This site on a protein tyrosine phosphatase from notothenioid fish posed a problem of mixed chemistry. Its largely helical surface set greasy side chains beside charged ones and loops with exposed backbone, so a nanobody had to cover the nonpolar parts without stranding polar groups. All structures and binding changes here were computed, with candidates judged by a predicted interface score and never tested at the bench.

Target: MLQLCQVTRSLFISNCRSACSEELLQRENITFVINVSKKQPFPADVQRWQTLRIPVYDDPNEDLLSHFDRSADSIQQEALRGGRSLVYCKNGRSRSATICIAYLMKHREMKLFEAKLVRNI

Starting nanobody: QVQLQESGGGLVQAGGSLRLSCAASAALSSLFDVGWYRQAPGKERAAAAAASVFGRTDAADSVKGRFTISRDNAKNTVYLQMNSLKPEDTAVYYCAALSFRNISYNYWGQGTQVTVSS

This is the structural model for those sequences.
Amino acid sequence: MLQLCQVTRSLFISNCRSACSEELLQRENITFVINVSKKQPFPADVQRWQTLRIPVYDDPNEDLLSHFDRSADSIQQEALRGGRSLVYCKNGRSRSATICIAYLMKHREMKLFEAKLVRNI
Amino acid sequence: QVQLQESGGGLVQAGGSLRLSCAASAALSSLFDVGWYRQAPGKERAAAAAASVFGRTDAADSVKGRFTISRDNAKNTVYLQMNSLKPEDTAVYYCAALSFRNISYNYWGQGTQVTVSS
């Protein structure tokens, strides 16, 4: 089933198959697309979206930390201008979740003890 | 796999201070969050204080103003400075960590006993 999972009013997470459904992105009014992968594609008509690639493998040795500030700040800036962001990786469970948590911890006053709540979204 | 080792617990009189240490086997920069939980006799384990990779700290309302958490990235160590201790702070204190690769607290130390006498 193709779907975008909502994290906040303005932030969504998914796998790559769902993120490449242009109809779904339009339906959810996505304005900014963050691709957390080295090899997964963007939606076919990529110029319709603001985009950011975070080129990492799903590998414990990948340096995600160096990407946290830019990605979290970009998500926040998009939210403040009234846009809606989508963060995805191949399966939508690890790399994309990590970026979403980084945003929540930096900008949304997520209590540090509540980090596991992102799993349930 | 991250291993956490607590130290610095002990017996202290009410109004006193202790500093707990948590040494991590991995760089602190590879962890979203390192924090302290405590479990008093007959109670459930509860959050006490935590520090994030972004430098933000948080503390439970019952310890705000008395407990201060800090990180020393060079030593891979997190400290909990506990001041103005009260008998109700008596508990086993556990260090816990949330790594980038796991979305819940999944690394726990063995615990260190803090006993505050009146």
């Amino acid at each position: 089933m193709l779907q975008l999972c909502q994290v906040t009013r303005s932030l969504f997470i998914s796998n790559c198959r769902s993120a490449c459904s242009e109809e779904l992105l339009q339906r959810e009014n996505i304005t900014f697309v963050i691709n957390v992968s080295k090899k997964q594609p963007f939606p076919a008509d990529v110029q319709r979206w603001q985009t950011l690639r975070i080129p990492v493998y799903d590998d414990p040795n990948e340096d995600l930390l160096s990407h946290f500030d830019r990605s979290a700040d970009s998500i926040q800036q998009e939210a403040l201008r009234g846009g809606r962001s989508l963060v995805y990786c191949k399966n939508g469970r690890s790399r994309s979740a990590t970026i979403c948590i980084a945003y929540l911890m930096k900008h949304r006053e997520m209590k540090l003890f509540e980090a596991k709540l992102v799993r349930n979204i | 796999q991250v291993q956490l080792q607590e130290s610095g617990g002990g017996l202290v009189q009410a109004g006193g201070s202790l500093r707990l240490s948590c040494a991590a086997s991995a760089a602190l920069s590879s962890l979203f969050d390192v924090g302290w939980y405590r479990q008093a006799p007959g109670k459930e384990r509860a959050a006490a204080a935590a520090a994030s990779v972004f430098g933000r700290t948080d503390a439970a309302d019952s310890v705000k103003g008395r407990f201060t958490i800090s990180r020393d990235n060079a030593k891979n160590t997190v400290y909990l400075q506990m001041n103005s201790l009260k008998p109700e702070d008596t508990a086993v204190y556990y260090c816990a960590a949330l790594s980038f690769r796991n979305i819940s607290y999944n690394y726990w130390g063995q615990g260190t006993q803090v006993t505050v006498s009146s």

Residues were numbered sequentially along each chain, not by an antibody scheme. Each candidate altered the working design, the best nanobody so far, and was compared with it.

## Candidate 1: F32->L

The binder's F32, in CDR1, lay against target F68, T98, I101, A102 and M105. With leucine there, the nanobody was predicted to bind more weakly. No reliable pose emerged; the smaller side chain probably covered this nonpolar patch less well.

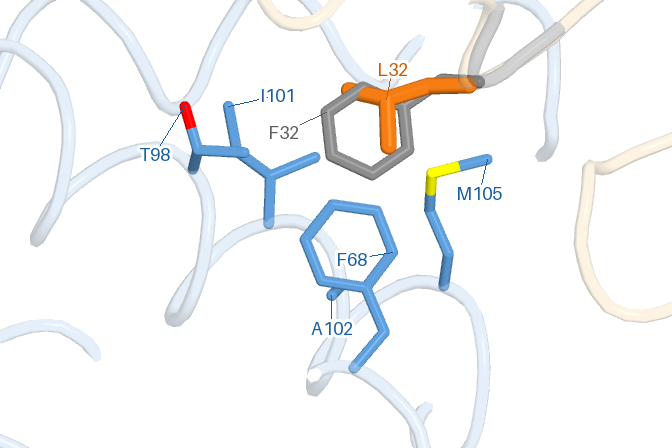
F32->L near target F68, I101 and M105, with the old side chain gray, the new one orange and target residues blue. In every panel, a dashed line is a polar contact in that particular model; the text goes by what most predictions agree on, which may be fewer bonds.

## Candidate 2: D33->A/F100->W

D33 touched target M105 and L112, while F100 in CDR3 met L65 and F68 and hydrogen-bonded through its backbone to T98. The predicted effect was positive, and both changes were kept. W100 retained those contacts and added target L64, while A33 only grazed M105. A broader ring and one less charge against greasy residues could each have helped.

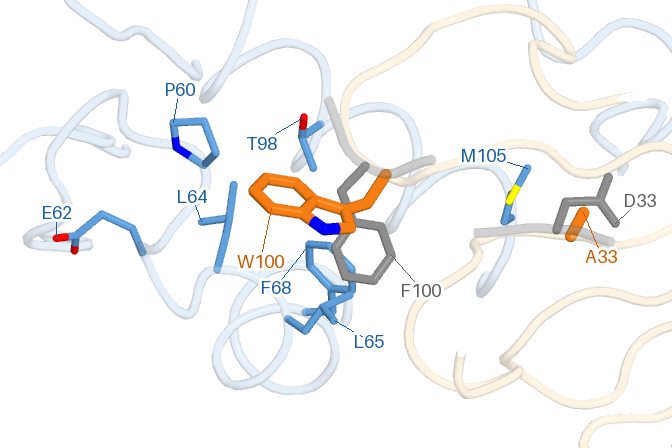
D33->A/F100->W beside target L64, L65, F68 and M105.

## Candidate 3: R56->F/L98->W

R56 in CDR2 hydrogen-bonded to the backbone of target R108 and M110 and touched E109 and L112; the binder's L98 just brushed target M105 and A115. The pair was predicted to be very harmful. The complex could not be modelled reliably. Phenylalanine cannot replace arginine's hydrogen bonds, though the bulky tryptophan may also have interfered.

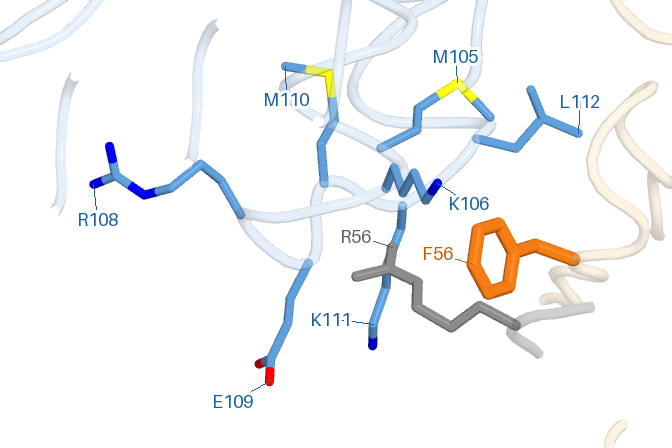
R56->F, one of two changes, beside target R108, E109, M110 and L112.

## Candidate 4: R56->S

Here only R56, with its bonds to the target's loop backbone, was replaced. Binding was predicted to be much weaker, with no dependable pose. Serine is polar but short, so the position probably needed reach as well as hydrogen-bond donors.

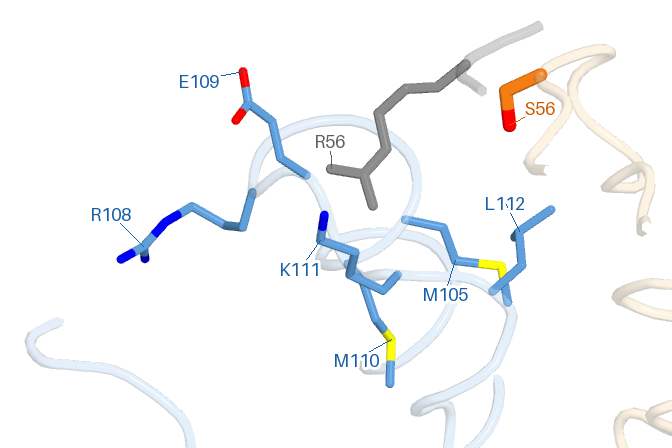
R56->S near target R108, M110 and L112.

## Candidate 5: F32->N/R56->Y

This candidate altered both F32, on the target's nonpolar patch, and R56, at its loop. It was far inferior by the score and gave no trustworthy pose. Asparagine is poorly suited to greasy surroundings and tyrosine lacks arginine's several donors, so either could have been responsible.

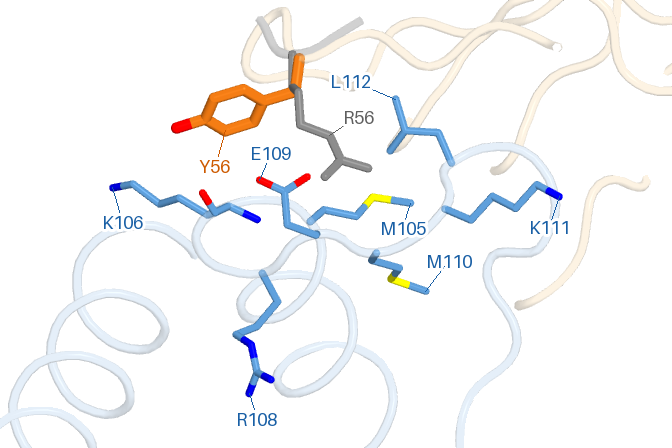
R56->Y near target R108 and M110, with the variant laid onto the earlier design's pose.

## Candidate 6: F32->Y

F32, the ring against target F68, I101 and their neighbors, received a hydroxyl. The change was predicted to be harmful. Y32 kept the old contacts and hydrogen-bonded to the target's T98 backbone, but the binder's W100 lost target L65. Accommodating the hydroxyl may have cost more than the bond repaid.

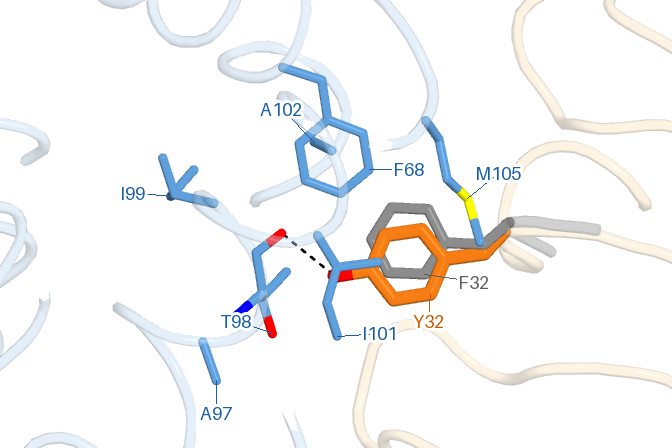
F32->Y among target F68, T98, I101 and M105.

## Candidate 7: F54->Y/R56->V

F54 in CDR2 rested on target F68, A102, M105 and K106, while R56 held the loop backbone. The predicted effect was strongly negative, and no convincing pose was found. Losing arginine's bonds could explain this, leaving the effect of Y54 unknown.

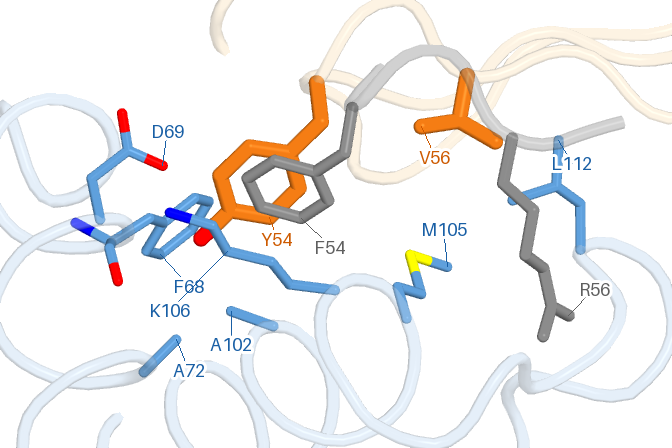
F54->Y/R56->V near target F68, M105, K106 and L112.

## Candidate 8: F32->M/F54->L

The binder's F32 and F54 shared target F68, A102 and M105. Replacing both was predicted to weaken binding greatly. The pose became uncertain, suggesting that greasiness alone could not substitute for at least one of these flat rings.

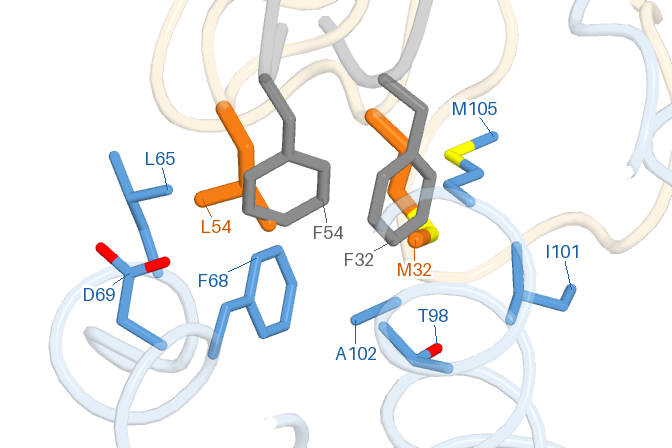
F32->M/F54->L near target F68, A102 and M105.

## Candidate 9: N106->Y

N106 in CDR3 had no consistent contact with the target. Tyrosine was predicted to be helpful and joined the working design. It reached target A115, and the binder's A33 gained L112, although W100 lost its backbone bond to T98. The larger side chain plausibly covered unused surface.

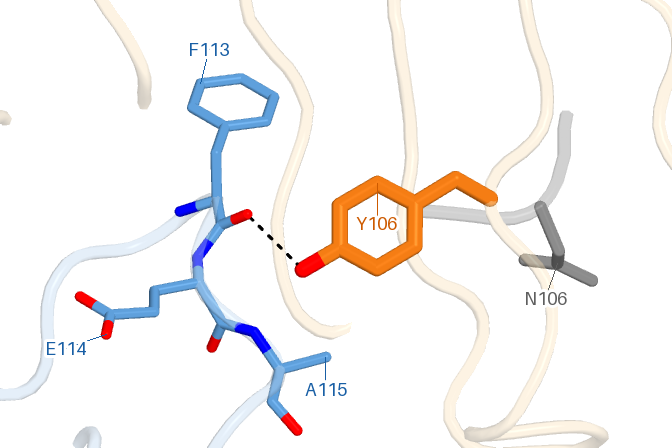
N106->Y beside target F113, E114 and A115.

## Candidate 10: S52->N/D58->E

In CDR2, S52 touched target L112, and D58 skimmed K111 and L112. This candidate was predicted to bind much more tightly, so both changes were carried forward. N52 touched target M105 and hydrogen-bonded to its backbone, while E58 lightly met E109, M110 and K111. The binder's R56 gained a bond to the R108 backbone, and Y106 left A115. Better backbone bonding was a likely reason, but neither change was tried alone.

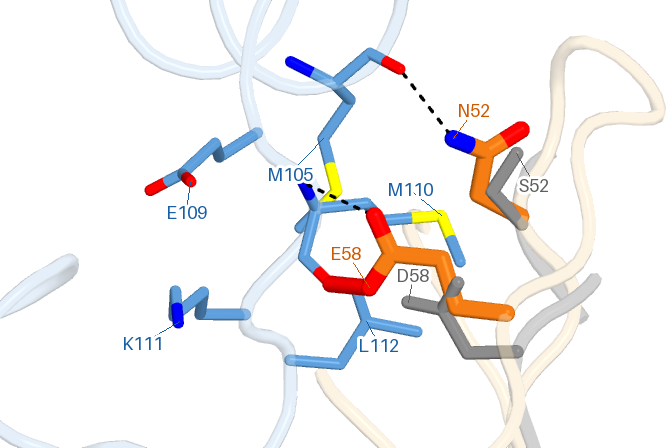
S52->N/D58->E near target M105, M110, K111 and L112.

## Candidate 11: S104->P

S104 in CDR3 made no lasting target contact. Proline proved inferior by the score. It reached target R119, and the binder's W100 gained T98, but W100 lost L64 and I103 lost A97. The rigid residue may have shifted the loop.

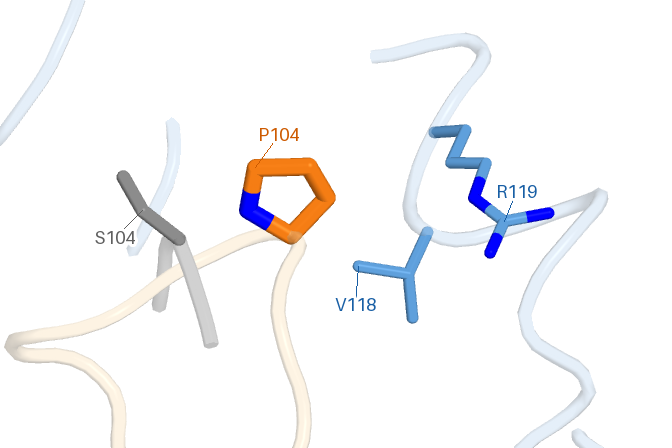
S104->P beside target V118 and R119.

## Candidate 12: I103->P

The binder's I103 sat against target A97 and I101. Proline here was predicted to be very harmful. Of those two it kept only I101, and despite some gains elsewhere, R56 lost a bond to the target's K106 backbone. Shorter reach and a constrained loop probably both mattered.

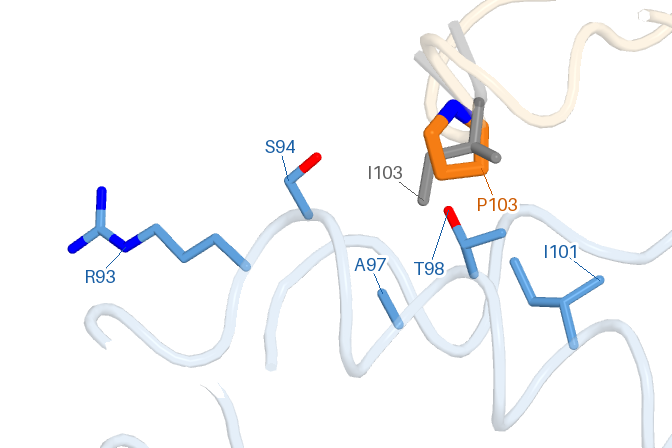
I103->P near target A97 and I101.

## Candidate 13: W100->I/I103->V

W100 spanned target L64, L65 and F68, and I103 covered A97 and I101. With both shrunk, binding was predicted to be far weaker. I100 retained only F68 and V103 only I101, suggesting that CDR3 needed bulk to cover these helices.

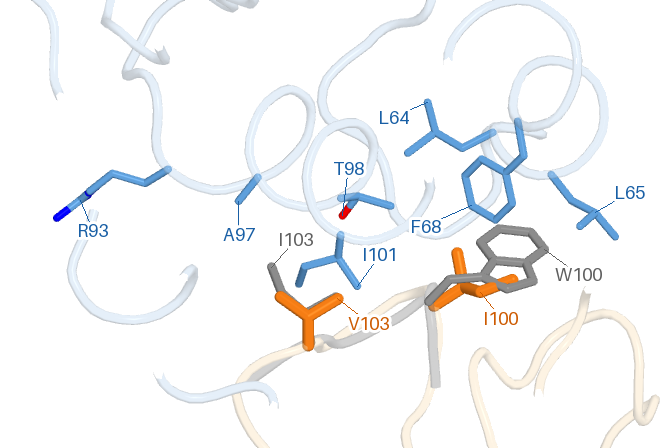
W100->I/I103->V near target L64, L65, F68, A97 and I101.

## Candidate 14: V53->I

V53 in CDR2 made only glancing contact with target L65. The predicted effect of isoleucine was positive, and it entered the working design. I53 touched L65 just as lightly, and the binder's A50 lost L112, so the contacts did not explain the gain.

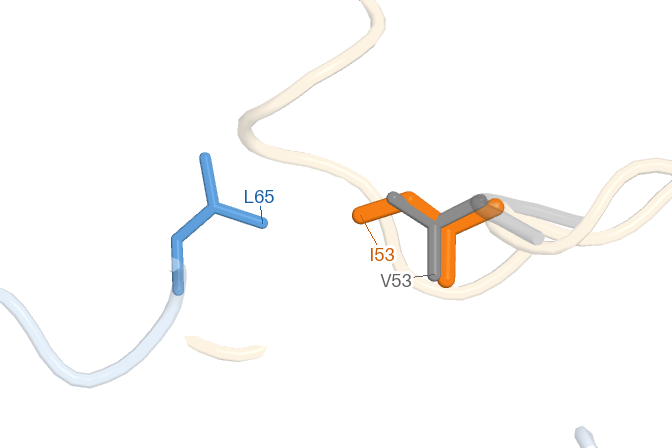
V53->I beside target L65.

## Candidate 15: S104->P

In the updated working design, S104 grazed target R119. The proline version was predicted to bind more weakly. P104 met target V118 and R119, and other contacts appeared, including a bond from the binder's Y37 to the F113 backbone. These gains left the result unexplained, though proline may have strained the loop.

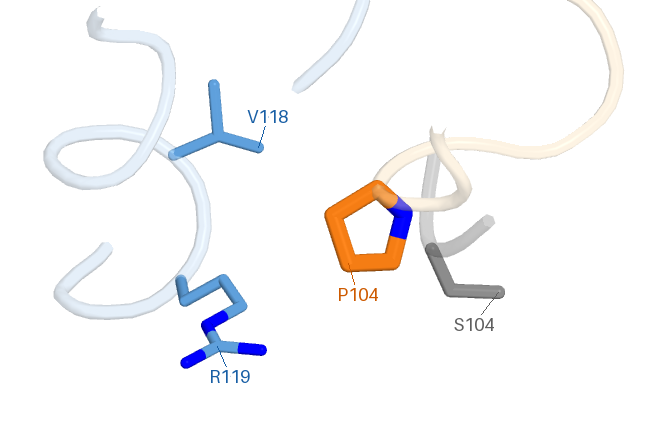
S104->P next to target V118 and R119.

## Candidate 16: N52->T

N52 touched target M105 and hydrogen-bonded to its backbone. Threonine had a negative predicted effect. It touched M105 and L112 without that bond, and the binder's R56 lost its bond to the K106 backbone. Asparagine's longer amide probably suited this polar network better.

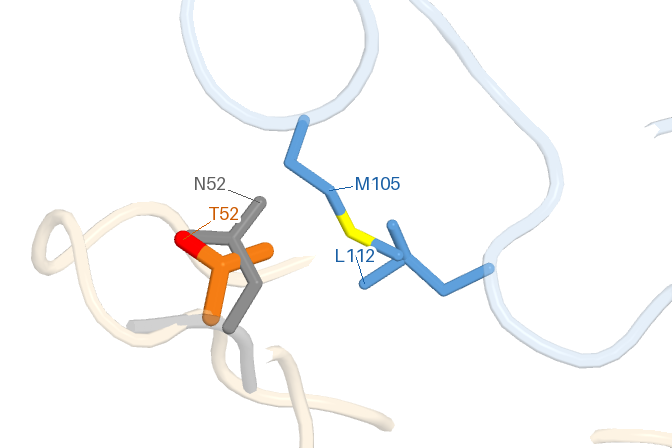
N52->T beside target M105 and L112.

## Candidate 17: F32->L/N102->G

F32 still covered the patch from target F68 to M105, while N102 in CDR3 had no regular partner. The combination was far inferior by the score. L32 held only F68 and I101, G102 made no steady contact, and the binder's I103 lost A97 and I101. Leucine probably underfilled the patch, and glycine may have loosened CDR3.

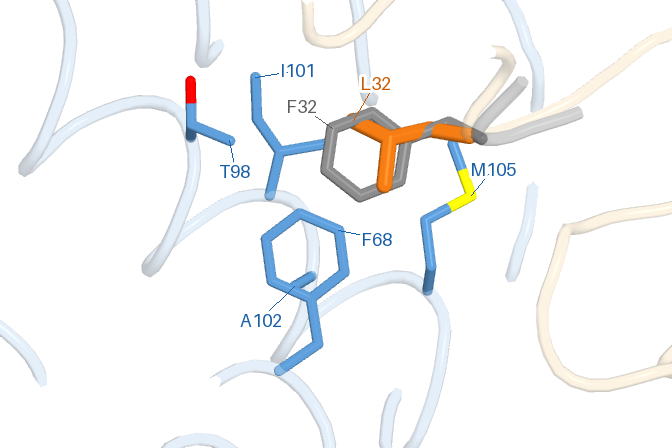
F32->L, one of two changes, near target F68, T98, I101, A102 and M105.

## The resulting design

Candidate 14 was the best overall, carrying D33->A/S52->N/V53->I/D58->E/F100->W/N106->Y. It was predicted to bind much more tightly than the starting nanobody, with a confidently modelled interface.

Final nanobody: QVQLQESGGGLVQAGGSLRLSCAASAALSSLFAVGWYRQAPGKERAAAAAANIFGRTEAADSVKGRFTISRDNAKNTVYLQMNSLKPEDTAVYYCAALSWRNISYYYWGQGTQVTVSS

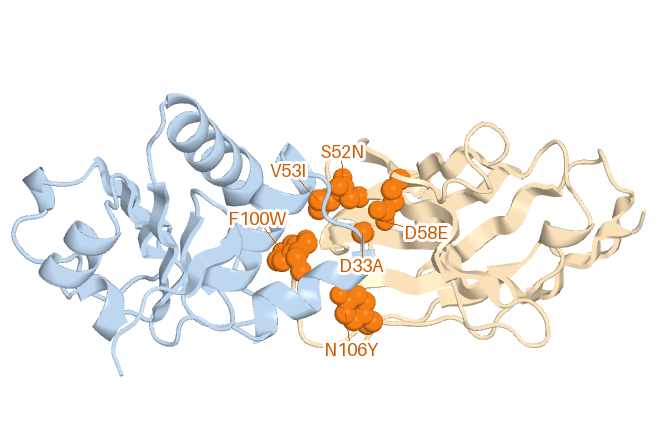
The whole final complex, with the target pale blue, the binder pale orange and side chains differing from the start as orange spheres.

## What this target wanted

The predictions favored large nonpolar side chains over the target's helical patch around L65, F68, I101 and M105. The binder supplied F32, F54, W100 and I103, with the clearest evidence for phenylalanine at 32. Beside these, they favored hydrogen-bond donors long enough to reach target backbone: N52 to M105, and R56 to M105, K106 and R108.

At the edges of the final model, the binder's E58 formed a salt bridge with target K111, and Y106 bonded to the L112 backbone while touching F113 and K116. Framework residues Y37 and W108 also covered target F113. Small, uncharged A33 fitted against M105 and L112, though its benefit was never isolated.

The predictions argued against replacing R56, shrinking the nonpolar core, adding a hydroxyl at 32, or putting proline at 103 or 104. Extra contacts alone did not guarantee tighter predicted binding.